User: The target is a CoA-binding domain-containing protein from Bacillota: MDNVEKNKLEMLAKKTWAVVGVTPVPEKFGYKIFNKLKSHNYEVYGVNPKYDEVEGERLYKSLKELPLIPECVNMVVNPKVTLSMLDEIHSLGIKYVWFQPGTFDEAVIDKAEEYGFNYVYYDCVLVALDSKES
The starting nanobody, numbered sequentially along its chain, is: QVQLVESGGGVVQPGRSLRLSCAASGFTLDDYDMGWYRQAPGKQRELVAYIFSGGSLTRYADSVKGRFTISRDNSKNTMYLQMNSLKPEDTAVYYCARTGSYEDGRIYWGQGTQVTVSS

Folding the sequences together gives this model.
């Protein structure tokens, strides 16, 4: 758990983000996180192969299809999907990964350690952004 | 209704021990990842210890490794934090927390219990 709070602060100071698991459903965290990050002036891209857009904003089918390599990735998918995506995140050279509550298990964390990600797993980015405003 | 109630906080001298309890209701504690967090005056809430669902895998903040132990007793639906060798810098309000699903994303918090370490 060494650098988790440091990773949080570093990620919130970055500019470019991808949110994996964005949906058009306002009650779901993928939707809320996508819009919350945009409202805090981050450059935010949404990834979900199921949807073409959310409220007029284009969604991408994968991280490699984004118009740039994001500095940070926020994961809002189940642990099996999260695990399956870690190889792509690593191969793209992305170092900062935020695992939302419920998106990881022991296998995910072990792989994140193996790849040397700077990750957060104990906090929700919505709560962190609300605290930053003060 | 998810509820978390912390207890066991107090005022102690440096080097002493305290055991915090988090009584859970409205859910089966072992089915969820759980954590202890703390917040000192003027600081952000930080993770202290984390325990994964269904098992005994645990993780700790560097500042408490070797001194604090998170555990659970499923028969009592209760999580504990054993705090040994307490230092003044451990002074904070301690909160227990339960994670939500990836769709819900919410962290459920207890009310907090004050731990004060001073001579």
């Amino acid at each position: 758990m060494d650098n988790v709070e440091k990773n949080k602060l570093e990620m919130l100071a970055k500019k470019t983000w991808a949110v994996v698991g964005v949906t058009p459903v306002p009650e779901k965290f993928g939707y809320k996180i996508f819009n919350k990050l945009k409202s805090h002036n981050y450059e935010v891209y949404g990834v979900n192969p199921k949807y073409d857009e959310v409220e007029g904003e284009r969604l991408y089918k994968s991280l490699k299809e984004l118009p740039l390599i994001p500095e940070c990735v926020n994961m809002v998918v189940n642990p099996k999907v999260t695990l399956s995506m870690l190889d792509e995140i690593h191969s793209l050279g992305i170092k900062y990964v935020w695992f939302q509550p419920g998106t990881f298990d022991e296998a995910v964390i072990d792989k994140a350690e193996e790849y040397g990600f700077n990750y957060v797993y104990y906090d929700c980015v919505l709560v962190a952004l609300d605290s930053k405003e003060s | 209704q998810v509820q978390l109630v912390e207890s066991g906080g107090g005022v102690v001298q440096p080097g002493r021990s305290l055991r915090l309890s988090c009584a859970a209701s409205g859910f089966t504690l072992d089915d969820y990842d759980m954590g202890w967090y703390r917040q000192a005056p003027g600081k952000q809430r930080e993770l202290v210890a984390y325990i994964f669902s269904g098992g005994s895998l645990t993780r700790y903040a560097d500042s408490v490794k070797g001194r604090f132990t998170i555990s659970r007793d499923n028969s009592k639906n209760t999580m504990y934090l054993q705090m040994n060798s307490l230092k003044p810098e451990d002074t904070a309000v301690y909160y227990c927390a339960r994670t939500g699903s990836y769709e819900d994303g919410r962290i459920y918090w207890g009310q907090g219990t004050q731990v004060t370490v001073s001579s």

Expert: All structures and binding effects here are computed predictions, and experiments might show otherwise.

User: What does T99E in the binder's CDR3 do?

Expert: T99 only grazes target P101. The edit is predicted to be harmful. No reliable pose emerges, so contacts cannot explain why.

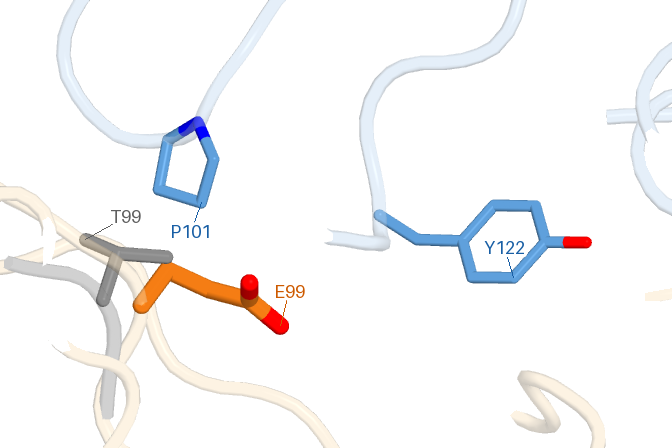
T99E is overlaid on the earlier pose near target P101 and Y122, with the old side chain gray, the new one orange and target residues blue. Dashes in these pictures mark polar contacts in a single prediction; some don't hold up in repeat predictions, and the text doesn't count them.

User: What about E103S, in the same loop?

Expert: E103 forms a salt bridge with target K28 and a backbone hydrogen bond with target F29. This candidate is a poorer predicted binder. Its placement is uncertain, but losing the charge pair is a plausible cause.

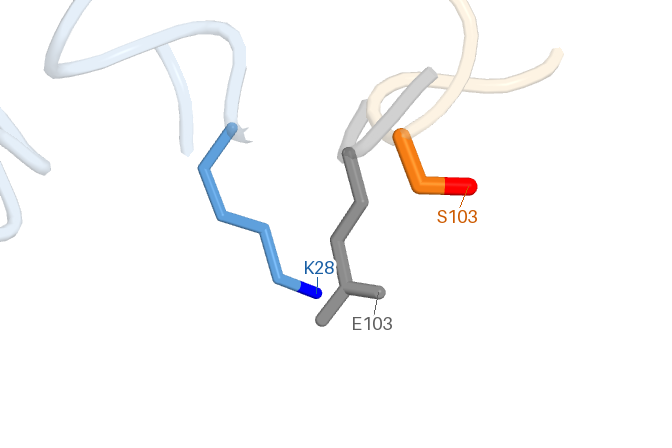
E103S is shown with target K28.

User: And R59I/G100I/Y102L?

Expert: In CDR2, R59 meets target I109 and pairs with E113. In CDR3, G100 brushes target P101 and G102, while Y102 rests against target V77, N78 and G102. The combination is predicted to bind more weakly. It has no dependable pose, and no single edit can be blamed.

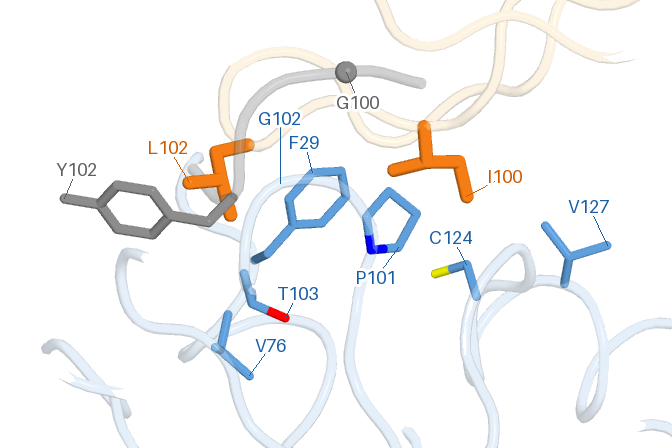
Y102L and G100I appear with target F29, V76, P101, G102, T103 and C124.

User: How does Y50L in CDR2 fare?

Expert: Y50 lies against target F104. Leucine here is predicted to be harmful. The complex is unresolved, though a flat ring may suit the target's phenylalanine better than a branched chain does.

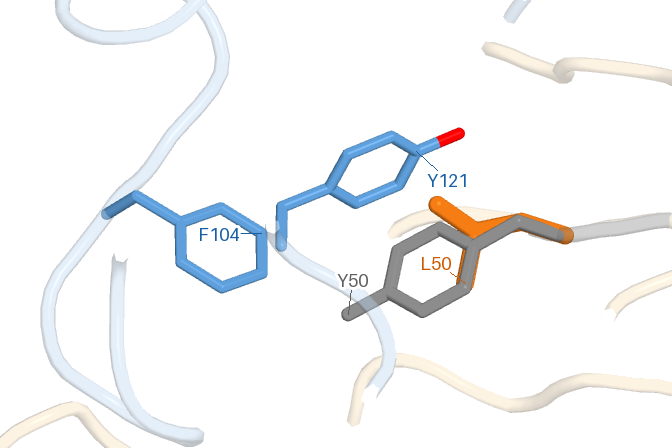
Y50L is overlaid on the earlier pose beside target F104 and Y121.

User: What happens with S101G in CDR3?

Expert: S101 lightly touches target P101 and G102. The candidate is a poorer predicted binder, so the starting design remains the current lead. Its contacts are uncertain; glycine might make the loop too flexible.

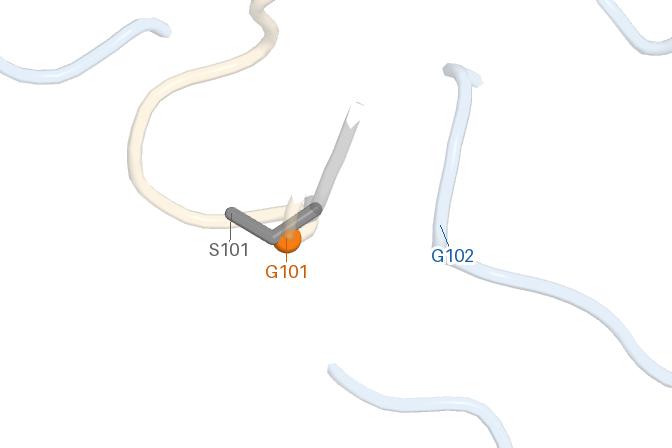
S101G is shown beside target G102.

User: What about S56R/T99E/S101T?

Expert: S56 in CDR2 has no lasting contact, while T99 and S101 skim the target around P101. This candidate is predicted to bind more tightly and becomes the current lead.

R56 forms salt bridges with target E106 and D110, and both R56 and binder L57 hydrogen-bond to E106 through their backbones. Binder F52 gains contact with target Y121, while E99 and T101 stay marginal and hydrogen bonds to target Y122 and F29 disappear. A positive charge facing an acidic helix is the likeliest explanation, but R56 is never tested alone.

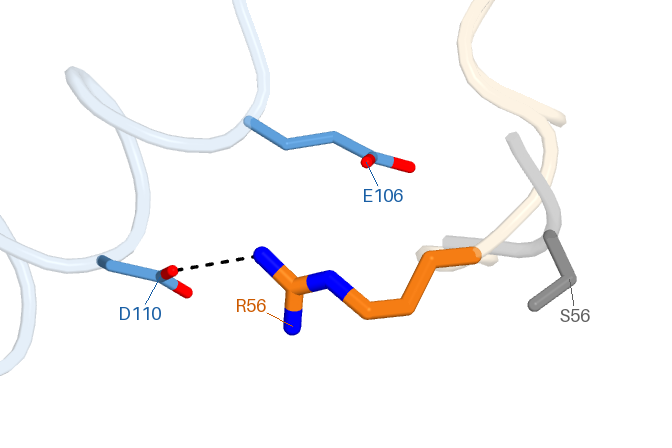
S56R appears with target E106 and D110, the old binder overlaid on the new pose.

User: From there, what does F52P/G54Y/R59I in CDR2 do?

Expert: F52 nestles among target F104, E106, I109 and Y121. G54 grazes target E106, and R59 now meets target M1 and Y121. The result is a much poorer predicted binder, with no trustworthy pose. Proline would remove a well-surrounded ring and constrain the backbone, though the other edits may contribute.

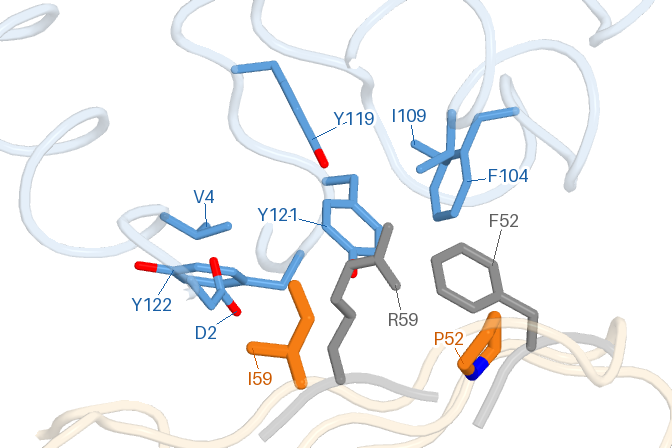
R59I and F52P are shown with target D2, V4, F104, I109, Y119, Y121 and Y122.

User: And F52K/G54E/G100T?

Expert: F52 fills that largely hydrophobic patch, while G54 sits by target E106 and G100 by target P101 and G102. Together the edits are predicted to be very harmful. The pose is uncertain, but lysine may fit the patch poorly, and glutamate could repel target E106.

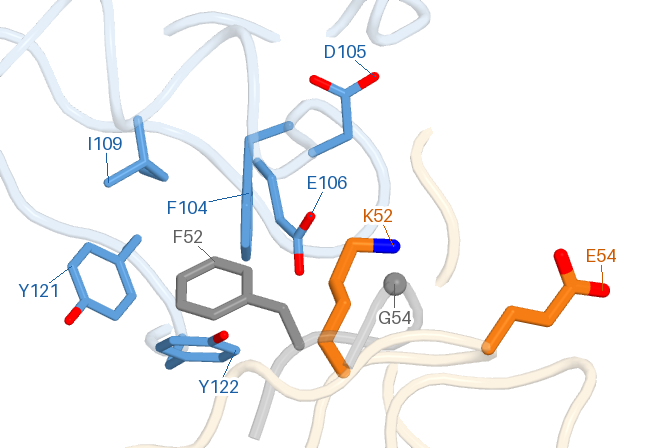
F52K and G54E appear with target F104, D105, E106, I109, Y121 and Y122.

User: What does D104Y in the binder's CDR3 do?

Expert: D104 makes only glancing contact with target F29. This candidate is predicted to bind far more weakly than the current lead. No reliable contacts are available to explain the drop.

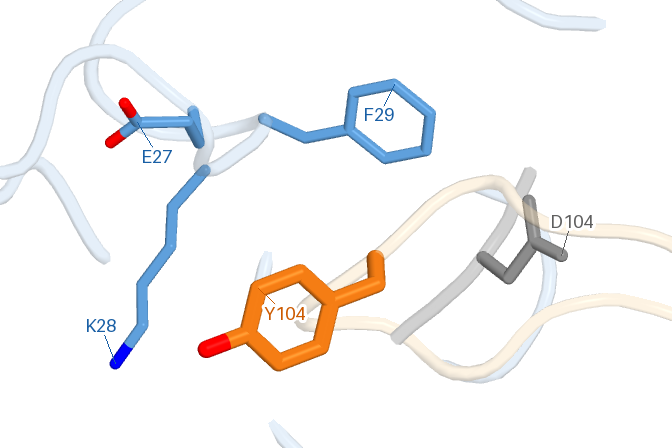
D104Y is shown with target E27, K28 and F29.

User: How about D33N in CDR1?

Expert: D33 scarcely reaches target F104. The edit is predicted to be helpful and joins the current lead. N33 settles against target F104 and hydrogen-bonds to its backbone. Binder E99 also engages target P101 and the G102 backbone, while binder Y102 loses its contact with G102. Asparagine's amide can donate a hydrogen bond and carries no charge, which probably suits this loop better than aspartate.

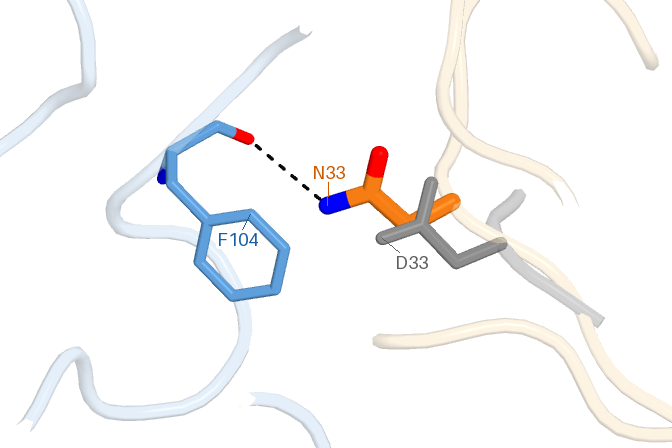
D33N is shown beside target F104.

User: What follows from G105V in CDR3?

Expert: G105 just brushes target F29. Valine makes a much poorer predicted binder. It touches target F29 and C124, but binder N33 and E99 lose their hydrogen bonds to the target backbone. The added bulk may shift the binder away from those bonds.

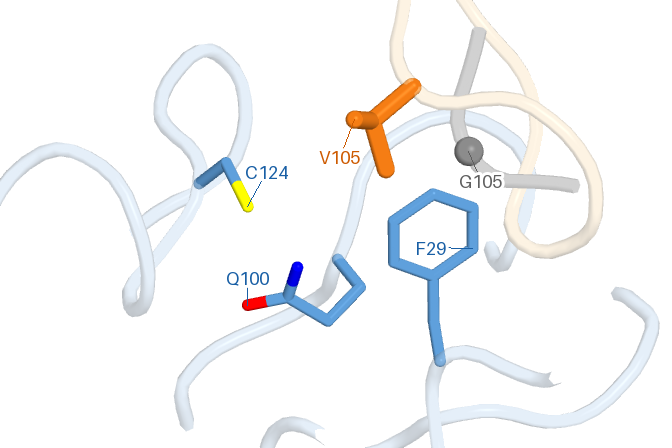
G105V appears with target F29, Q100 and C124.

User: And G105W?

Expert: This replaces the same glycine near target F29. It is predicted to be harmful, though less so than valine. W105 covers target F29, P101 and C124, yet the same hydrogen bonds vanish. Its broader contact may partly compensate, but both edits suggest the loop needs glycine's size or flexibility.

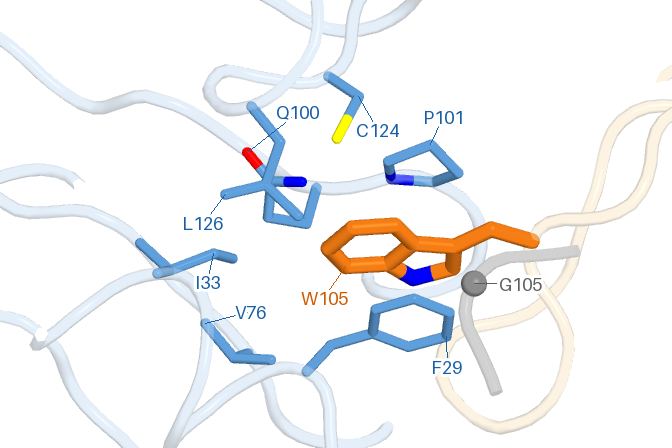
G105W appears with target F29, I33, V76, Q100, P101, C124 and L126.

User: What about Y50E/G54I/R56F in CDR2?

Expert: Y50 leans on target F104, Y121 and Y122, G54 grazes target E106, and R56 pairs with target E106 and D110. The candidate is predicted to bind far more weakly and cannot be placed reliably. Losing both aromatic contact and salt bridges is a likely cause, though the effects cannot be separated.

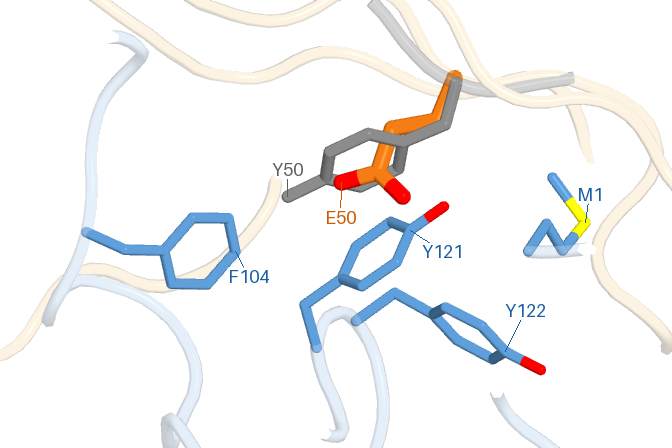
Y50E is overlaid on the earlier pose near target M1, F104, Y121 and Y122.

User: What does D104Y do with N33 in place?

Expert: Binder D104 still only skims target F29. This time the edit is predicted to be helpful, and it enters the current lead. Y104 lies against target V76, V77, N78, G102 and T103, hydrogen-bonds to the N78 backbone, and bonds to Q100 through its own backbone. Binder E103 loses its salt bridge to target K28.

Only D33N separates the two D104Y candidates, so the benefit depends on it. Perhaps N33 steadies a pose in which tyrosine can reach this site.

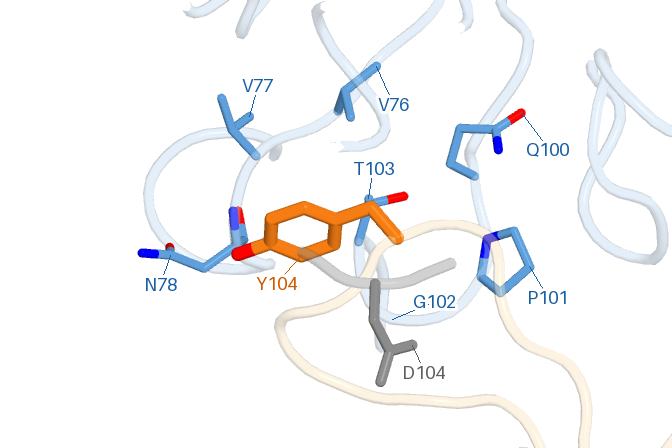
D104Y appears with target V76 to N78 and Q100 to T103, the old binder overlaid on the new pose.

User: And Y50V/S53K/Y104F?

Expert: Y50 contacts target F104 and Y121, S53 in CDR2 brushes target D105 and E106, and Y104 occupies the site just described. This is a much poorer predicted binder. The binder's new F104 moves to target E27 and K28, V50 meets target Y121 and Y122 but leaves target F104, and K53 finds no stable partner. Binder R56 also loses its salt bridges. Removing the hydroxyl of Y104 may release it from its site, but all three edits could matter.

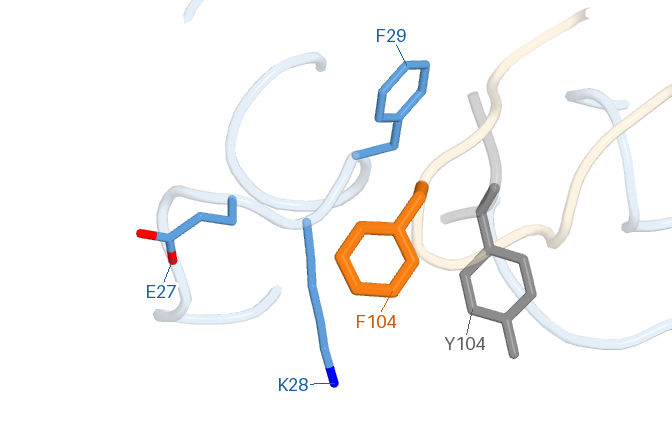
Y104F appears with target E27, K28 and F29, the old binder overlaid on the new pose.

User: Which design is best overall?

Expert: D33N/S56R/T99E/S101T/D104Y is predicted to bind far more tightly than the start, with a confidently modelled interface: QVQLVESGGGVVQPGRSLRLSCAASGFTLDDYNMGWYRQAPGKQRELVAYIFSGGRLTRYADSVKGRFTISRDNSKNTMYLQMNSLKPEDTAVYYCAREGTYEYGRIYWGQGTQVTVSS

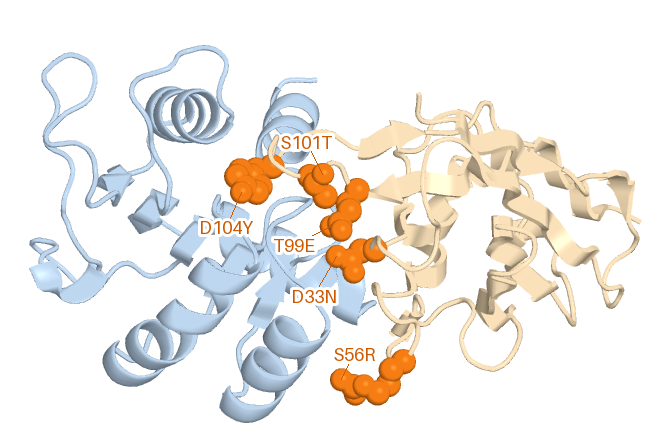
The final complex shows the target in pale blue and the binder in pale orange, with changed side chains as orange spheres.

User: What does this target want from a binder?

Expert: The predictions favor aromatic rings at binder positions 50 and 52 against target F104 and Y121, with framework Y37 and L47 beside target Y122. They favor arginines at 56 and 59 facing the target's acidic E106, D110 and E113. Along the target's loop backbone, they favor hydrogen bonds from a neutral amide at 33 and from binder E99, although T99E alone is predicted to be harmful. Tyrosine at binder 104 is favored only with N33 present.

They disfavor bulk at binder 105 and combinations that strip CDR2 of its rings or arginines. Extra hydrophobic contact appears to be a poor trade when it costs hydrogen bonds to the target's backbone.